# Changes to a minibinder against a bacterial beta-hydroxyacyl-ACP dehydratase

Target, beta-hydroxyacyl-ACP dehydratase: MNGKMINPETEIRENPAEIHGIFVFDPKDHIYQDHFPGNPVVPGSVIIHAFLSALQKAGFPSQDLIIEKFRFKKFVSPGEYDYQVRIGKKEITCELCKNEQVVVKGNLKP

Starting binder: LKLDFEMEFEEPDKEKAKKYLEEEMRFARRLGASREEIERNIRKSAEKLGVEVDFDELDYLFQ

Backbone model:
Amino acid sequence: MNGKMINPETEIRENPAEIHGIFVFDPKDHIYQDHFPGNPVVPGSVIIHAFLSALQKAGFPSQDLIIEKFRFKKFVSPGEYDYQVRIGKKEITCELCKNEQVVVKGNLKP
Amino acid sequence: LKLDFEMEFEEPDKEKAKKYLEEEMRFARRLGASREEIERNIRKSAEKLGVEVDFDELDYLFQ
């Protein structure tokens, strides 16, 4: 028994659910050679797709979502970024961070 | 796919910003956005970045 969750812990509603991890945008990926040879930038739609893929891998619906208010604080260079996805009742909040700074923030809505 | 994104910065390198937006058309199409959604978002982004973008690429991508 894991000691904390069972029951009477039926009130355990992970509300909201959270996913976090690391996205790796490989600087040697061929897509960056077509997208600014010698000055690579990760396209915003690639970043959005990474969030959708993270939702799918975590078992959440990832199709037919409205991609809403994705705000880019700067061009994103290839590399490793921390990400967080918060899944709420009305919307899903996505953040991409590097060096403890949020560089992308957006929402996904069913 | 409904798509809404926004740049919150200016880019002094206008050639870089223009090329970024032209390639974004391709990736937004791969993400499943319609021609109209892509054009709308690219125009909004171009205004924020201070560049002009040629939409002939969209005609090619959606033929």

All structures and effects were computed, by comparing the scores of predicted interfaces, and none was measured.

## Trial 1

The binder received leucine in place of Phe9 and isoleucine in place of Glu11. In this loop, Phe9 had rested against target residues Phe72, Lys73, Lys74 and Phe75, and Glu11 against Phe75.

Predicted binding was greatly reduced. The complex could not be modelled with confidence, so neither new side chain could be placed or blamed separately.

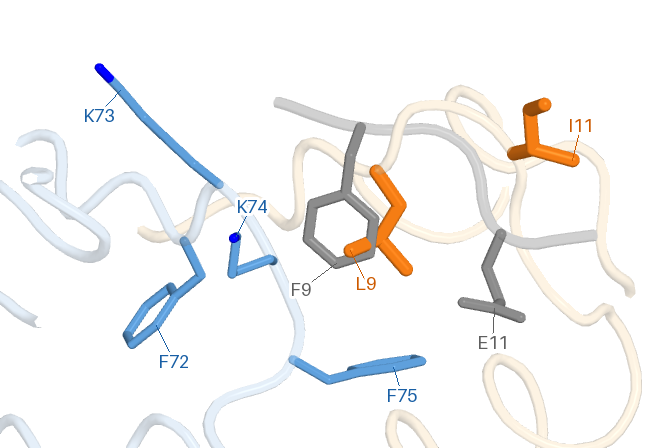
Leucine in place of Phe9 and isoleucine in place of Glu11, by target residues Phe72 to Phe75, with old side chains gray, new ones orange and the target blue. Here and below, any dashes link polar atoms that lie close in one sampled model; a bond that most other predictions lack is treated as absent in the text.

## Trial 2

This trial put methionine in place of Glu8 and leucine in place of Glu23. Glu8 had formed salt bridges with target Arg71 and Lys73, while Glu23, on the first helix, had touched target His35.

The pair was superior by the score and became the running best. Met8 gave up the salt bridges but lay against Arg71 and Phe72, keeping the backbone hydrogen bond to Phe72. Leu23 reached Pro43 as well as His35. A nonpolar side chain plausibly suited that proline, though neither change was isolated.

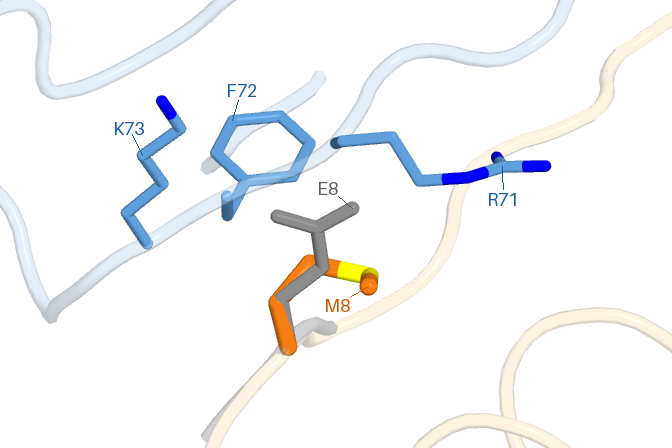
Methionine in place of Glu8, with target Arg71, Phe72 and Lys73.

## Trial 3

Serine was tried in place of Glu6, a strand residue whose backbone had paired with target Phe70 and Phe72 and whose side chain had formed a salt bridge with Arg71.

The modelled interaction got weaker. Ser6 made no lasting contact. Binder Lys2 now paired with target Lys69 and Phe70, and binder Leu3 moved from Ile67 to Ile48. The strand appeared to have slipped, perhaps because the salt bridge had helped hold its register.

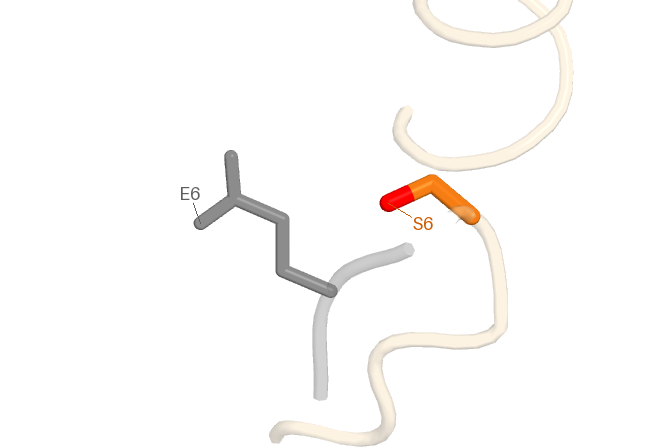
Serine in place of Glu6, with the old binder laid onto the new pose and no target residue near enough to draw.

## Trial 4

Three changes came together: glutamate in place of Met8, phenylalanine in place of Tyr20, and alanine in place of the binder's Ser45. Met8 had touched target Arg71 and Phe72. Tyr20 had sat against Val41, Pro43 and Phe75 and hydrogen-bonded to the Gly44 backbone. Binder Ser45, on the second helix, had made no stable target contact.

The result was a predicted gain, and all three changes joined Leu23 in the running best. Glu8 recovered its salt bridges with Arg71 and Lys73. Phe20 lost the hydrogen bond but kept the nonpolar contacts, and Ala45 stayed off the interface. Restored charge pairing or a more hydrophobic ring could have helped, but their shares were unknown.

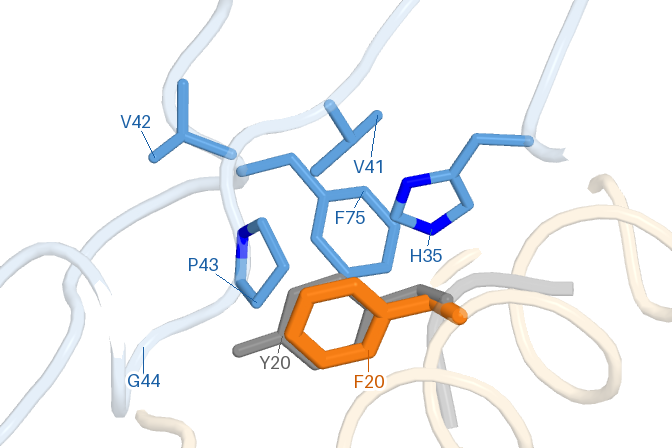
Phenylalanine in place of Tyr20, with target residues including Val41, Pro43, Gly44 and Phe75.

## Trial 5

The change was glutamine in place of Lys19, which had leaned on target Phe36 from the first helix.

It was predicted to impair binding severely. Gln19 still touched Phe36, binder Arg26 gained a hydrogen bond to His35, and binder Lys2 left Ile66. These shifts did not explain so large a loss, though the missing positive charge may have mattered.

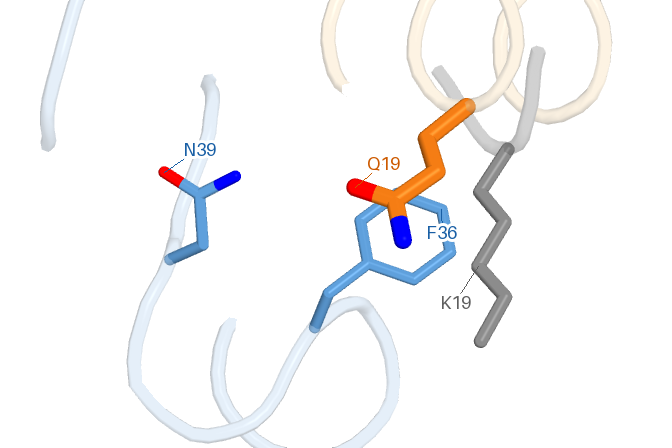
Glutamine in place of Lys19, with target Phe36 and Asn39.

## Trial 6

The strand received tyrosine in place of Asp4, whose backbone had hydrogen-bonded to target Ile67, Lys69 and Phe70.

Predicted binding was essentially unchanged, and the running best kept Asp4. Tyr4 retained only the pairing with Phe70, and its ring found no steady partner. This position seemed fairly tolerant, perhaps because it bound through its backbone.

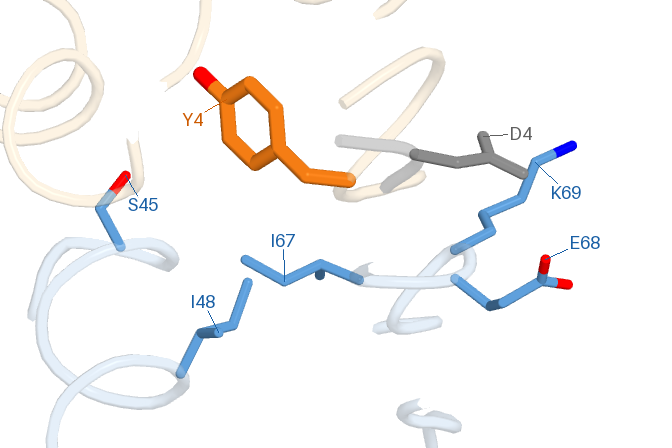
Tyrosine in place of Asp4, with target residues including Ile67, Glu68 and Lys69.

## Trial 7

This variant carried leucine in place of Glu6 and aspartate in place of Glu11. Glu6 had supplied strand pairing and the salt bridge to target Arg71, and Glu11 had touched target Phe75.

It was far inferior by the score. Leu6 kept the backbone bonds but could not pair with the arginine's charge. The shorter Asp11 lost Phe75, and binder Phe9 came away from Lys73. Either change, or both, could have loosened this edge of the interface.

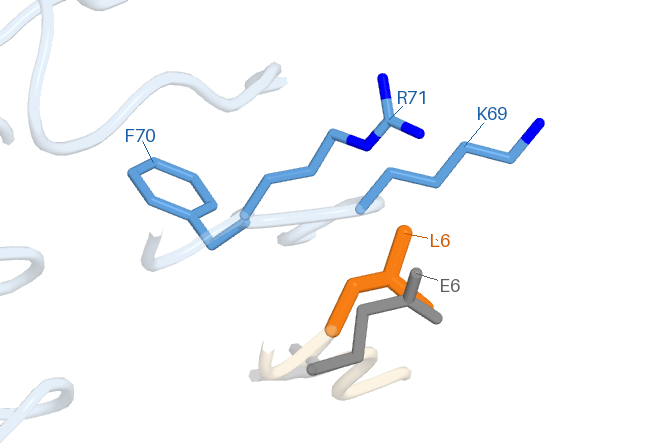
Leucine in place of Glu6, with target Lys69, Phe70 and Arg71.

## Trial 8

The changes were methionine in place of Leu1, aspartate in place of Glu8 and leucine in place of Phe9. Leu1 had touched target Ile67, Glu8 had bridged to Arg71 and Lys73, and Phe9 had covered Phe72 through Phe75.

Together they gave a predicted loss. Met1 still met Ile67, but Asp8 bridged only to Arg71 and Leu9 missed Phe72. Shorter reach at positions 8 and 9 was a plausible cause, although no change was isolated.

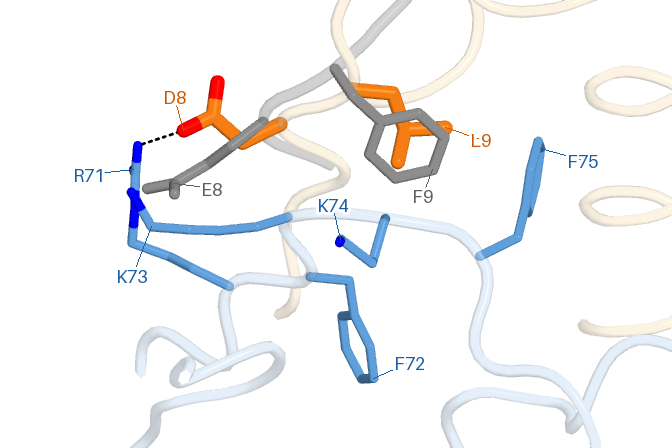
Aspartate in place of Glu8 and leucine in place of Phe9, with target residues Arg71 to Phe75.

## Trial 9

The first helix received aspartate in place of Lys16, which had lain against target Phe75.

The predicted loss was large, and no reliable binding geometry emerged. A short, negative side chain was probably a poor substitute for a long, positive one beside an aromatic ring.

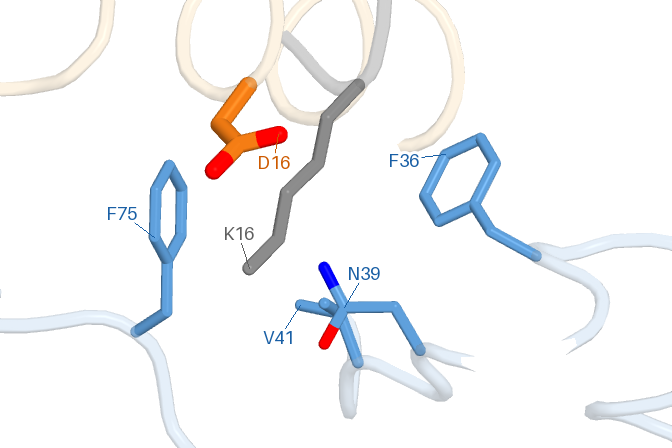
Aspartate in place of Lys16, with target Phe36, Asn39, Val41 and Phe75.

## Trial 10

Valine was tested in place of Met7, a strand residue that had packed against target Phe72.

Predicted binding was reduced. Val7 only grazed Phe72, and binder Pro12 replaced Glu11 against Phe75. Although valine generally favors strands, it was probably too short to cover the ring as methionine had.

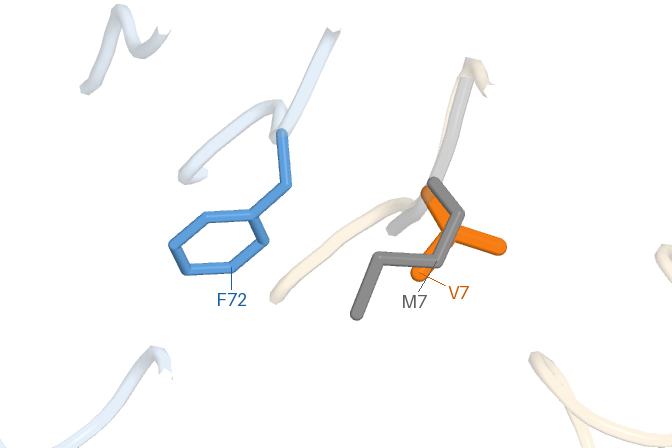
Valine in place of Met7, with target Phe72.

## Trial 11

This trial placed phenylalanine in place of Glu6, the strand's salt-bridge partner for target Arg71.

The variant was inferior by the score. Phe6 preserved the backbone bonds to Phe70 and Phe72, and no other contact shifted. That pointed to the lost salt bridge as the cost, with the ring offering no replacement.

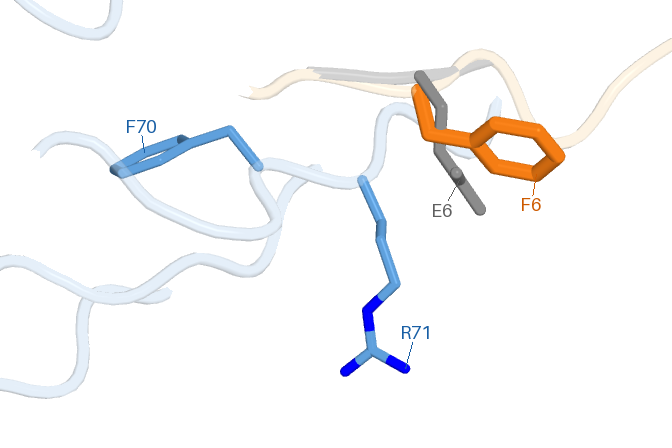
Phenylalanine in place of Glu6, with target Phe70 and Arg71.

## Trial 12

The strand received asparagine in place of Phe5 and leucine in place of Met7. Phe5 had nestled against target Phe70 and Phe72, and Met7 against Phe72.

The pair was predicted to impair binding greatly, and the binder could not be positioned with confidence. Putting a polar amide beside those rings was a likely problem, but Leu7 could also have contributed.

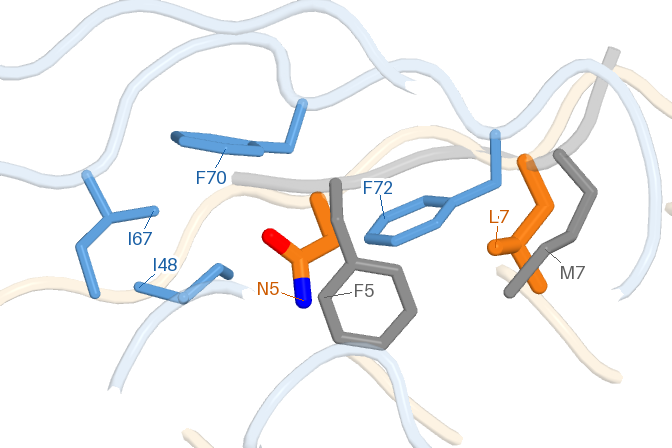
Asparagine in place of Phe5 and leucine in place of Met7, with target Ile48, Ile67, Phe70 and Phe72.

## Trial 13

The changes were arginine in place of Leu1 and isoleucine in place of Leu23. In the running best, Leu1 had touched target Ile67 and Leu23 had touched Pro43.

The modelled interaction stayed about level, and neither change was kept. Arg1 hydrogen-bonded to the backbones of Ser62, Gln63 and Leu65 while still touching Ile67. Ile23 met His35 instead of Pro43. The effects may have cancelled, or bonds from a flexible chain end may have been worth little.

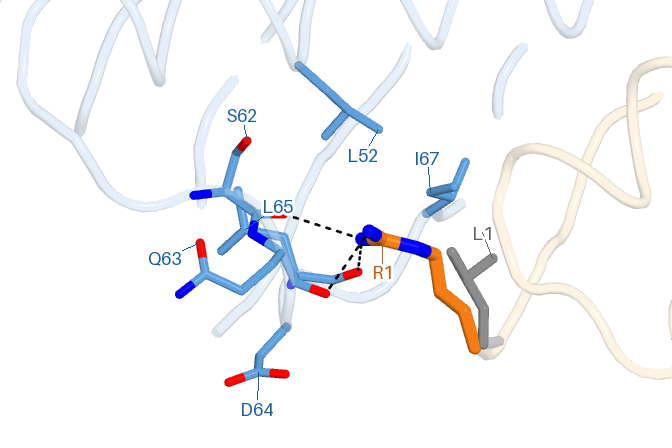
Arginine in place of Leu1, with target residues including Ser62, Gln63, Leu65 and Ile67.

## Trial 14

This variant had leucine in place of Phe5 and glutamine in place of Leu31. Phe5 had contacted target Phe70 and Phe72. Leu31, on the first helix, had fitted among target Ser45, Ile48, His49 and Ile67.

The modelled interaction got much weaker. Leu5 touched Gly44 and Phe72 but lost Phe70, and Gln31 merely brushed His49. Binder Lys2 and Asp4 also lost their backbone bonds to Ile67. Thinner hydrophobic packing at either position may have let the start of the strand shift.

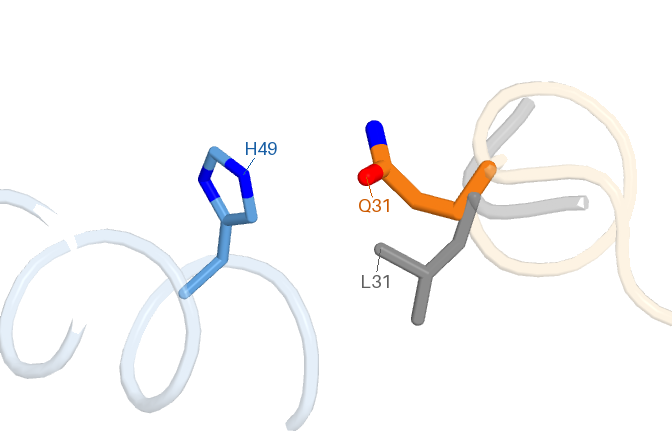
Glutamine in place of Leu31, with target His49 and the old binder laid onto the new pose.

## Trial 15

Methionine was introduced in place of Lys16, the helix residue next to target Phe75.

Predicted binding fell sharply. Met16 touched Phe36 and Asn39 as well as Phe75, but binder Glu8 lost its salt bridge to Lys73 and Glu11 left Phe75. Since both aspartate and methionine had fared badly here, lysine's positive charge seemed important, though it made no salt bridge with the target.

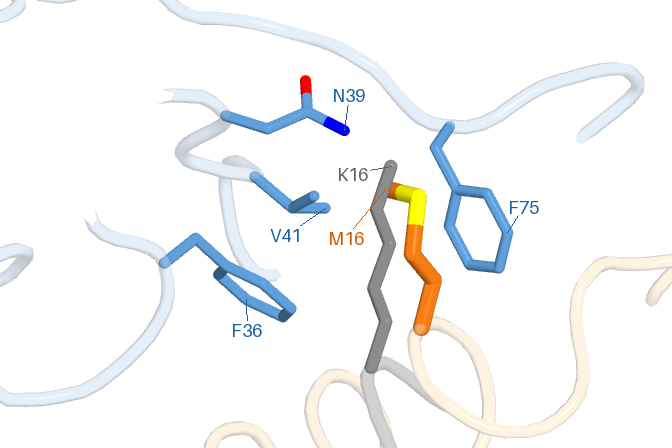
Methionine in place of Lys16, with target Phe36, Asn39, Val41 and Phe75.

## Trial 16

The helix received phenylalanine in place of Leu23, which had rested on target Pro43.

Predicted binding was improved, and this became the running best. Phe23 reached Ile31 and His35 while keeping Pro43, although binder Leu1 left Ile67. The broad ring probably spanned a patch that leucine and isoleucine had only partly covered.

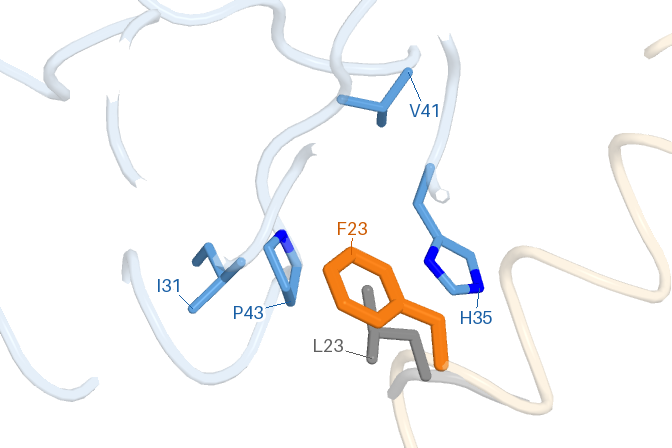
Phenylalanine in place of Leu23, with target Ile31, His35, Val41 and Pro43.

## Trial 17

The changes were aspartate in place of Glu6 and methionine in place of Phe9. Glu6 had bridged to target Arg71, and Phe9 had lain along Phe72 through Phe75.

The outcome was a large predicted loss. Asp6 touched Arg71 without forming the salt bridge, and Met9 missed Phe72. Binder Glu11 also lost Phe75, and Phe23 lost Ile31. The shorter acid and the missing ring were both plausible causes.

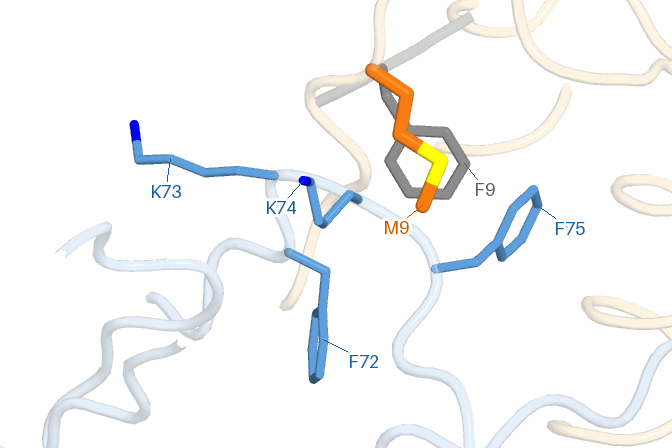
Methionine in place of Phe9, with target residues Phe72 to Phe75.

## The best design and what the target wants

The overall best came from trial 16. It carried phenylalanine in place of both Tyr20 and Glu23, and alanine in place of binder Ser45. Its interface was modelled with confidence, and it was far superior to the start by the score.

Final binder: LKLDFEMEFEEPDKEKAKKFLEFEMRFARRLGASREEIERNIRKAAEKLGVEVDFDELDYLFQ

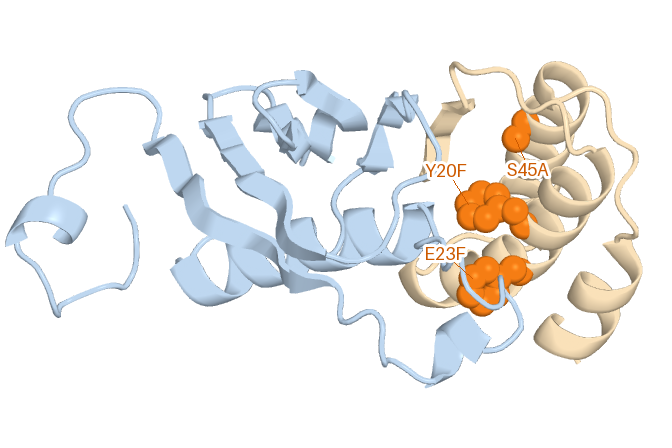
The whole final complex, with the target pale blue, the binder pale orange and side chains that differ from the start as orange spheres.

The predictions favor a binder strand that pairs with the target backbone from Ile67 to Phe72. Beside target Phe70 and Phe72 they favor large nonpolar side chains: Phe5 against both rings, and Met7 and the loop's Phe9 against Phe72. Phe5 and Phe9 were only ever changed alongside other residues, so their individual roles are less certain. Glutamates at 6 and 8 have the charge and reach to meet target Arg71, with Glu8 also meeting Lys73.

On the first helix, the predictions favor aromatic rings around target Pro43. Phe23 has the most direct support, flanked by Phe20 and the untested Phe27. Leu31 supplies nonpolar packing by target Ile48 and Ile67, while Glu24, also untested, hydrogen-bonds to target Gly44 and Ser45. Lysines are favored at 16 and 19, near target Phe75 and Phe36, for reasons the contacts leave unclear.

The predictions argue against removing those positive charges, shortening or neutralizing Glu6, shrinking the side chains that cover Phe72, or making positions 5 and 31 polar. Positions 1 and 4 appear more forgiving, and extra contacts alone do not ensure a predicted gain.